# A helical minibinder against an archaeal OsmC family peroxiredoxin

The target is an OsmC family peroxiredoxin from Archaea, or possibly one domain of it.

Target sequence: MEEMKATAIWVDNVRSVVDNDRGHSVVMDLPTNLGGDDTGATALEFAVMALAGCVATIYELTLKKMRIELKSLKVEVEAEKPEGAKTIEKVTVTATVSSDAPEDRLKRAWELTLQSCPVGVLFEKAGVESSYNLKIA

Starting design: GAAARWRSLMRLVAVLRRVSRRVYRNPGAEPADYEGAIRLLEEEARETRNPSHRAIYRQTARNLRERLREFRAR

Computed backbone of the complex, before any changes:
Amino acid sequence: MEEMKATAIWVDNVRSVVDNDRGHSVVMDLPTNLGGDDTGATALEFAVMALAGCVATIYELTLKKMRIELKSLKVEVEAEKPEGAKTIEKVTVTATVSSDAPEDRLKRAWELTLQSCPVGVLFEKAGVESSYNLKIA
Amino acid sequence: GAAARWRSLMRLVAVLRRVSRRVYRNPGAEPADYEGAIRLLEEEARETRNPSHRAIYRQTARNLRERLREFRAR
């Protein structure tokens, strides 16, 4: 059984240090106009960053299993939280990949990635409308 | 070990609280306060063995330099 843990320790105002209980720490804060000091990403921004990172990591692992070498990879996520909404309602994910591998192999790896990205699955289970796009450079 | 990781985390928090009292929560902060906090953060960045804590110390120092530059431009 795998356990994942996190501890947030208050610093001041609305700023905290958050650690994964394994020594990897980040600062979380709010923008100045929301009463913070703008010294770190917000918790909701970290959720968006987690989606981008998960898609990137799973795609990288999938390509590695298929023995495909990357020249470059960038994953961008745009999240929409309409005024009055309690949380993110829509995400648009775009991966831009460059490789010498045939395009059909890059696309197949992408399809496999979308099936098994844990954070992507979490967003889908939460009811977030999700669109995933691959661009081959 | 776990004890060493906890000590490093608590040191990070303590340093950030000191910096906050000196600059972020100090309406009377002067250039020397910014400079003193930056020196502390840079020394902590050199001393820590934790890469993520080093990055936080450096990011905080960068934020203070930006605020000091804005302070001096007034």

The 74-residue binder lays two helices across a patch of target strands and loops. On helix 1, W6, L9, L12, V13 and L16 cover the target's I9, V11 and V17, while S20, Y24 and R25 meet a polar region around target D12, R15 and D37. Binder N50, in a loop, touches target G23, and helix 3 runs from there past target S25 and V27 to T39 and D37.

All structures and outcomes here are computed by structure prediction, not measured, and real binding may differ. Each design is built from and compared with the working design, the best so far, which changes only when a new design outranks it.

## Y24I

Binder Y24, on helix 1, rests against target R15 and T39. With isoleucine in its place, the design ranks worse. I24 touches target D37 and T39 but not R15, and the salt bridge from binder R25 to target D12 disappears. In this setting, the ring may help organize the polar region.

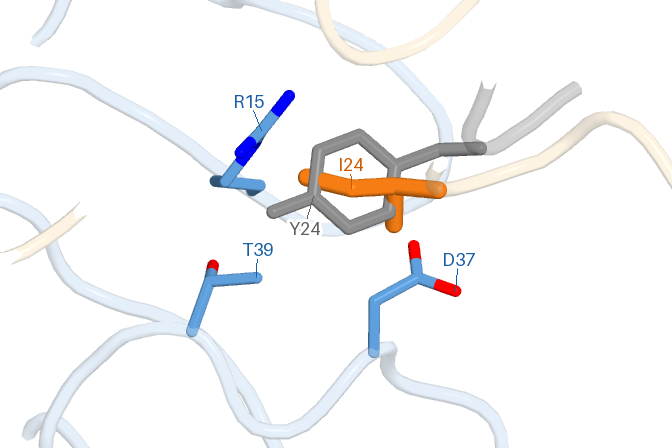
Y24I near target R15, D37 and T39, with the old side chain gray, the new one orange and target residues blue. Dashes in these pictures mark polar contacts in a single prediction; the text goes by what most predictions agree on, which may be fewer bonds.

## R67F

R67, on binder helix 3, hydrogen-bonds to the backbone of target D37. Phenylalanine here is predicted to impair binding. It makes no lasting contact, probably because an exposed backbone calls for a hydrogen-bond donor, which the ring lacks.

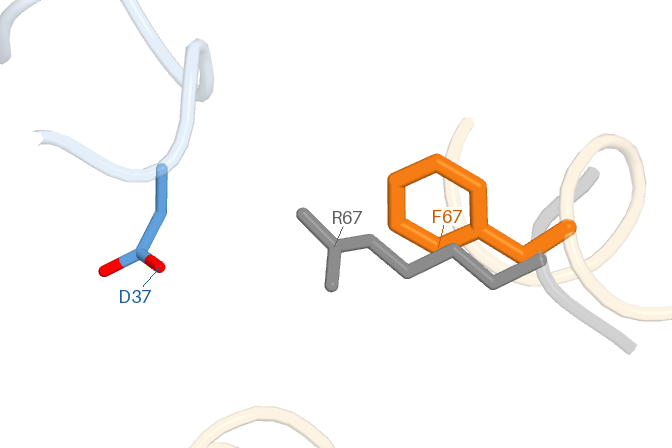
R67F beside target D37.

## L12N

Binder L12 lies against target V17 and is changed to asparagine. The design ranks worse. N12 only grazes the valine, suggesting that a polar amide is a poor substitute for leucine on this hydrophobic strand surface.

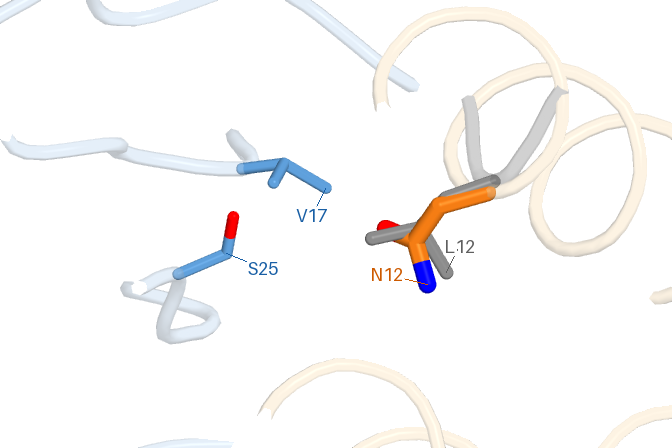
L12N with target V17 and S25.

## L16F

One turn along, binder L16 contacts target V11. Mutation to phenylalanine is predicted to impair binding severely. The ring leaves V11 for target V27, and binder Y24, R25 and S52 each lose a contact. The added bulk seems to disturb how both helices sit.

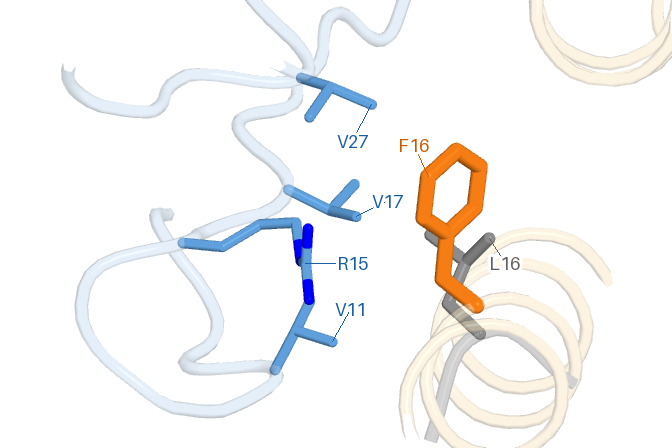
L16F among target V11, R15, V17 and V27.

## L9E

Binder L9, which touches target I9 and D19, becomes glutamate. This design ranks far worse. E9 gains a hydrogen bond to target S25, but gives up I9 and brings its negative charge close to D19. Repulsion and lost hydrophobic contact probably outweigh the new bond.

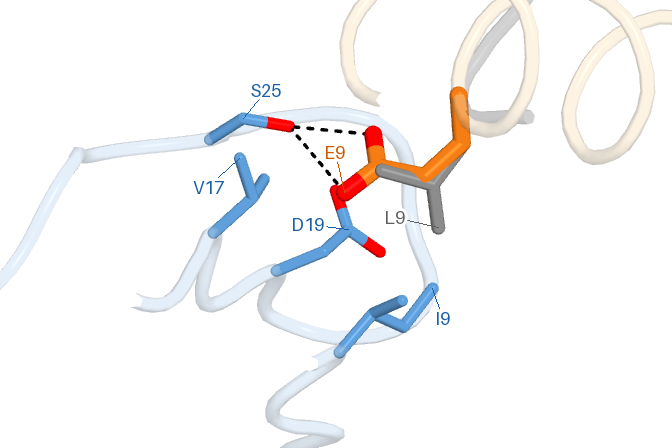
L9E with target I9, V17, D19 and S25.

## N50E

The binder's loop residue N50 hydrogen-bonds to the backbone of target G23. A glutamate there ranks far worse. E50 hardly reaches G23, plausibly because a carboxylate cannot donate a hydrogen bond as the asparagine amide can.

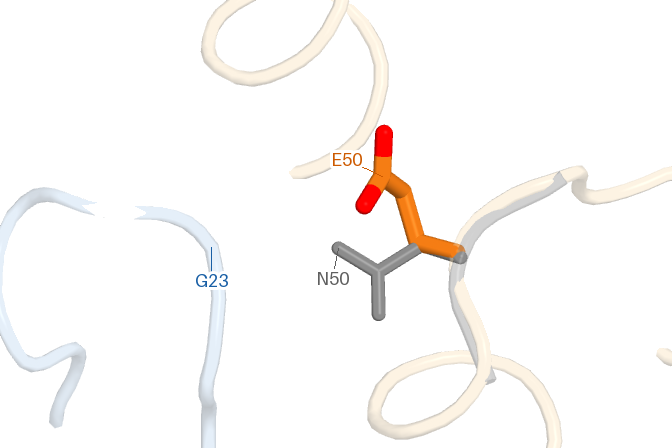
N50E next to target G23.

## N63Q

N63, on binder helix 3, only brushes target D38 and T39. Changing it to glutamine is predicted to improve binding. Q63 lies against T39 and hydrogen-bonds to its backbone, so the extra methylene apparently brings the same amide within reach. N63Q enters the working design.

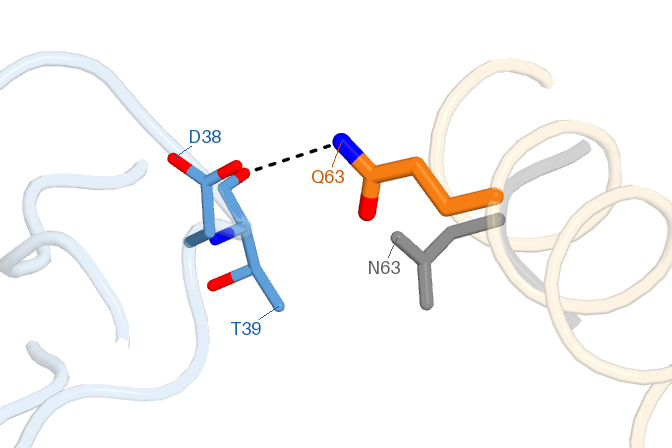
N63Q near target D38 and T39.

## R25W

Binder R25 forms salt bridges with target D12 and D37. When tryptophan replaces it, the design ranks far worse. W25 hydrogen-bonds to D12 and touches target N13, but both salt bridges are gone. A neutral ring is probably a poor match for these acidic residues.

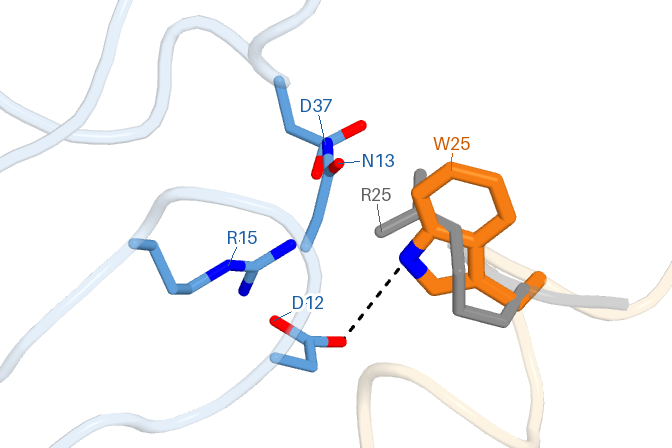
R25W with target D12, N13, R15 and D37.

## T60E

T60, on binder helix 3, has no consistent contact with the target. With glutamate here, the design ranks better. E60 forms a salt bridge with target R15, and this added charge pair is the likely source of the gain. The working design now carries T60E and N63Q.

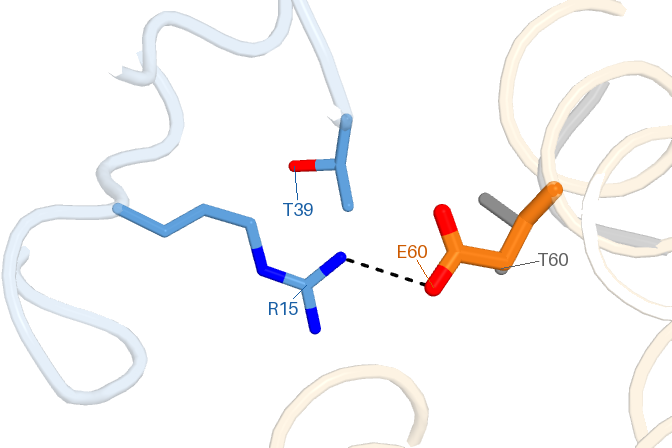
T60E near target R15 and T39.

## R25K

Binder R25, bridging target D12 and D37 and touching N13, is changed to lysine. The mutation is predicted to impair binding. K25 rests against D12 but forms neither salt bridge. Positive charge alone seems insufficient without arginine's reach and broad guanidinium group.

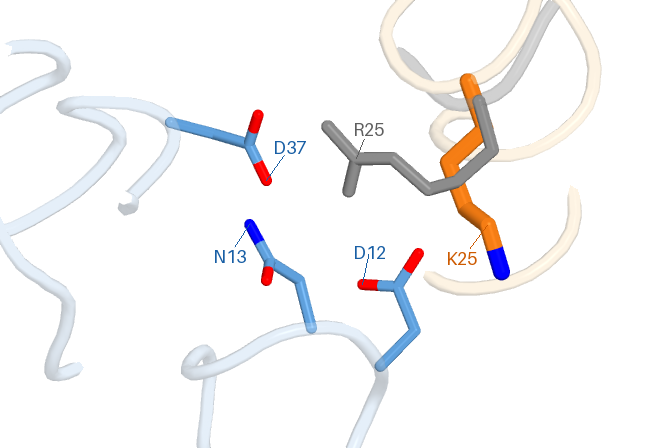
R25K with target D12, N13 and D37.

## L16W

Binder L16 touches target V11, and its backbone hydrogen-bonds to target R15. Tryptophan at this position ranks far worse. W16 contacts target R15, V27 and T39 instead of V11, and binder Y24, R25 and S52 lose the same contacts as with phenylalanine. The shared pattern suggests too little room for an aromatic ring.

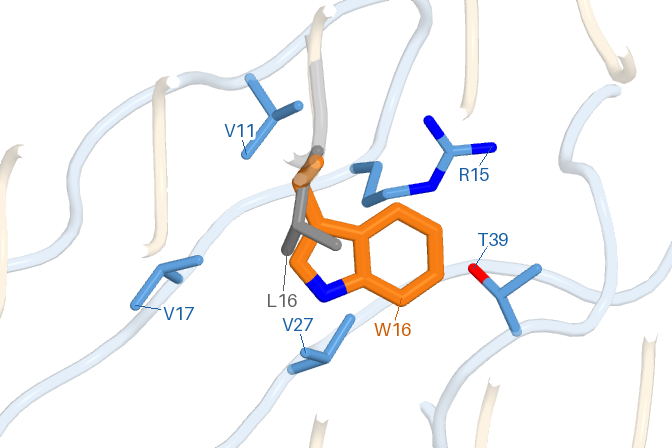
L16W among target V11, R15, V17, V27 and T39.

## L12W, S20H and N50W

This design enlarges three binder residues: L12, which lies on target V17; S20, which touches target D12 and hydrogen-bonds to R15; and N50, bonded to the backbone of target G23. It ranks far worse. The prediction cannot place the binder with confidence, so new contacts cannot be read. Crowding is plausible, but no single mutation can be blamed.

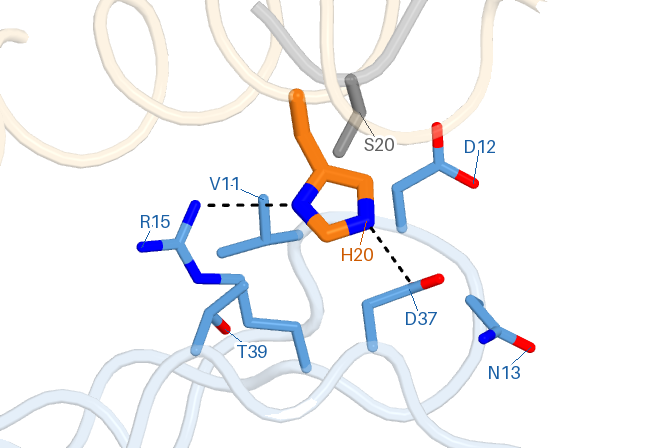
S20H with target V11, D12, N13, R15, D37 and T39.

## R18Y, Y24I and E47R

Binder R18, on helix 1, and E47, on helix 2, make no regular target contact, while Y24 now touches target R15, D37 and T39. Together, the three mutations are predicted to improve binding, and all join the working design.

Y18 and R47 remain out of contact, and I24 touches only D37. Binder R25 loses its salt bridge to target D12, but binder R21 forms one, which may compensate. Y24I ranked worse alone in the starting design, so its effect may depend on its surroundings. The contacts do not show which mutation brings the gain.

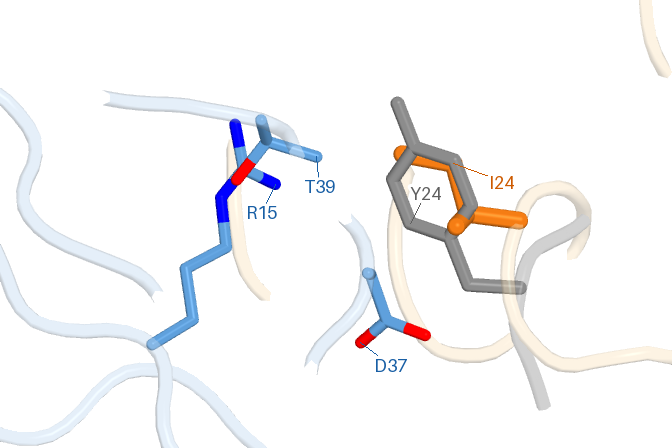
Y24I near target R15, D37 and T39.

## S20A, E60D and Q63M

Binder S20 hydrogen-bonds to target D12, E60 pairs with target R15, and Q63 bonds to the backbone of target T39. Changed to alanine, aspartate and methionine, they give a design that ranks far worse. Its position on the target is uncertain. Removing two hydrogen-bonding groups and shortening the acid may undermine the polar region, though the effects cannot be separated.

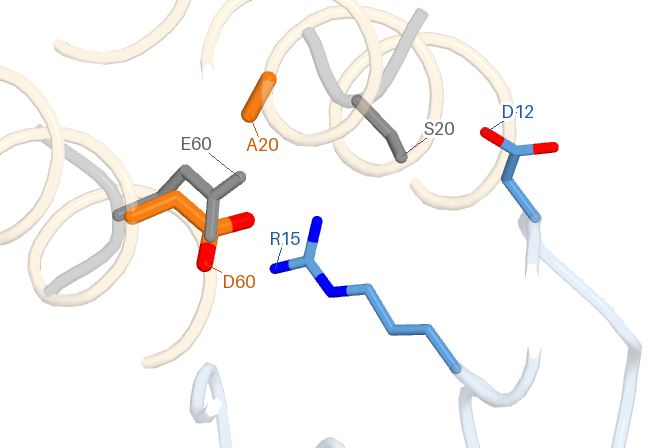
S20A and E60D near target D12 and R15, with the variant superimposed on the earlier design's pose.

## L12G, N50S and I56L

These mutations alter binder L12, which covers target V17; N50, bonded to target G23; and I56, which spans target S25, V26 and V27. The combination is predicted to impair binding greatly. L56 keeps the same partners, whereas G12 loses V17 and S50 scarcely meets G23. Those losses are the likelier causes, in line with the single mutations at both positions, and glycine may also destabilize the helix.

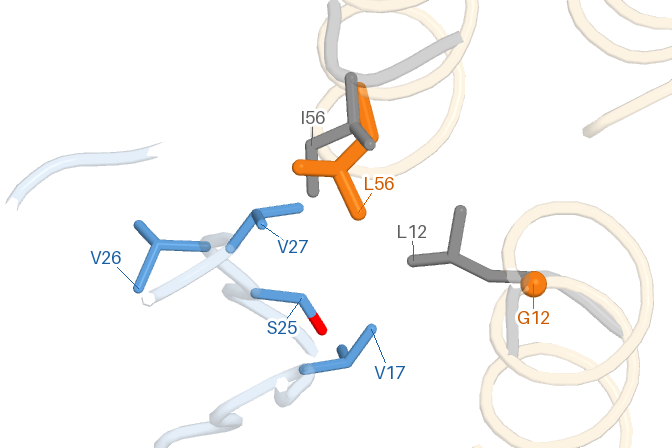
I56L and L12G with target V17, S25, V26 and V27.

## R25N, E60F and R67K

Binder R25 and E60 form salt bridges with target D37 and R15 respectively, and R67 bonds to the D37 backbone. Replacing them with asparagine, phenylalanine and lysine ranks far worse. N25 hydrogen-bonds to D37, F60 lies against target R15, V27 and T39, and K67 finds no stable partner. The new contacts apparently cannot offset two lost salt bridges and a lost backbone bond.

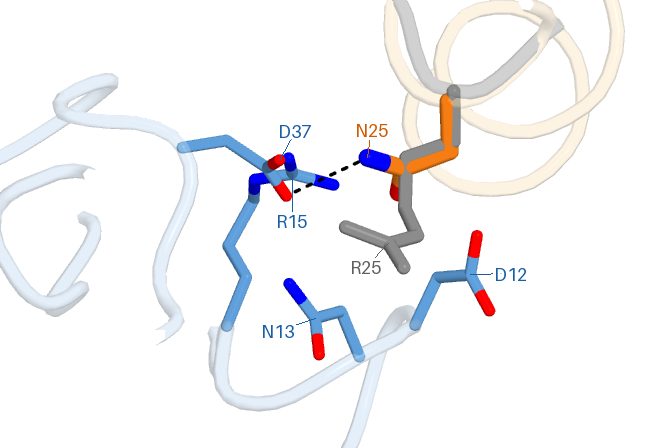
R25N with target D12, N13, R15 and D37.

## R25L

Binder R25, which touches target N13 and pairs with D37, becomes leucine. The design ranks worse. L25 contacts target D12 and N13 but leaves D37, and binder S20 and R21 sit less closely against D12. As with the other replacements here, the missing salt bridge to D37 is a likely cause.

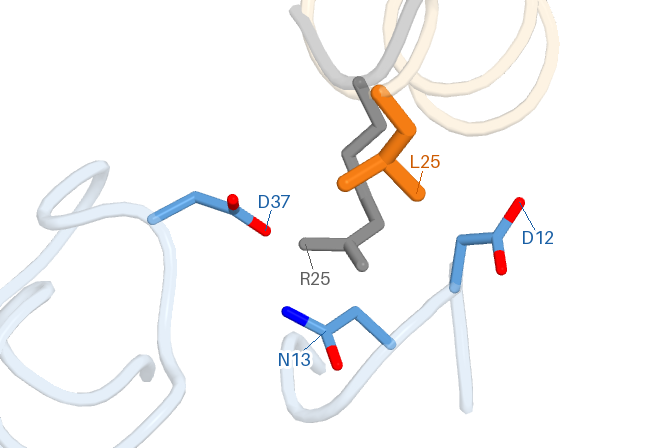
R25L with target D12, N13 and D37.

## I24F, P31E and E60T

Binder I24 touches target D37, P31 on helix 2 has no steady target contact, and E60 pairs with target R15. Mutating them to phenylalanine, glutamate and threonine is predicted to impair binding sharply. F24 shifts to target T39, while neither E31 nor T60 holds a contact. Undoing the favorable T60E probably contributes, although the other mutations may share the cost.

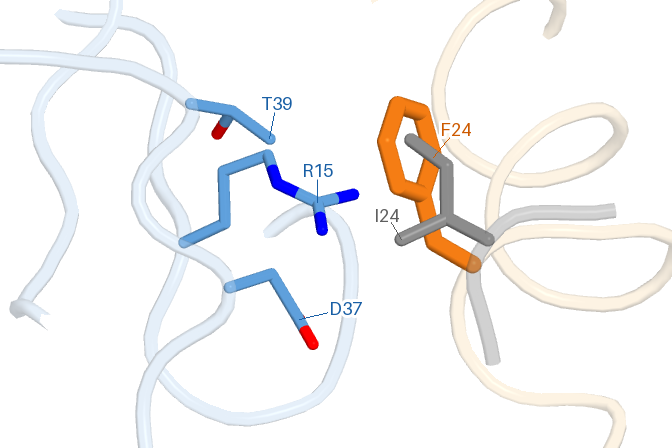
I24F near target R15, D37 and T39.

## The final design

The best design carries R18Y, Y24I, E47R, T60E and N63Q. It ranks far better than the start, and its interface is predicted with confidence.

Final sequence: GAAARWRSLMRLVAVLRYVSRRVIRNPGAEPADYEGAIRLLEEEARRTRNPSHRAIYRQEARQLRERLREFRAR

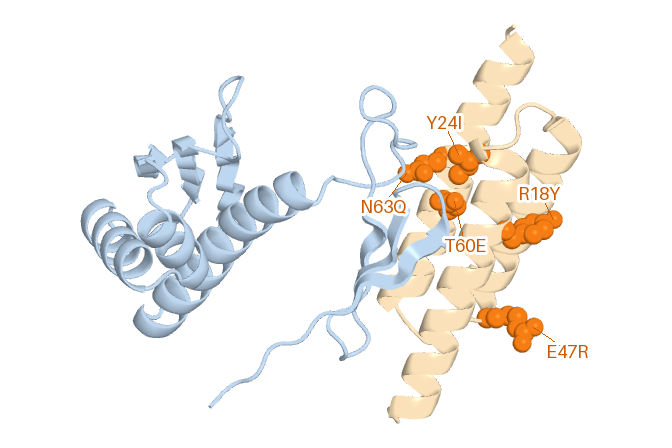
The final complex, with the target pale blue, the binder pale orange and side chains that differ from the start as orange spheres.

## What this target wants from a binder

On the strands, the predictions favor hydrophobic cover: binder W6, L9, L12 and V13 over target I9 and V17, and I56 across target S25 to V27. Leucine is preferred to the polar replacements tried at binder positions 9 and 12, and to large aromatics at 16.

Around that patch, they favor matched charges, with binder E60 facing target R15, R21 facing D12 and R25 facing D37. They also favor side chains that can hydrogen-bond to exposed target backbone: binder N50 at G23, Q63 at T39 and R67 at D37. Binder R17, S20, S52 and H53 add further hydrogen bonds in the modelled complex, and position 24 appears to depend on context.

The changes to avoid, by these predictions, are an acid beside target D19, a bulky ring at binder position 16, and the loss of the asparagine at 50 or the arginines at 25 and 67. At 25, even lysine falls short.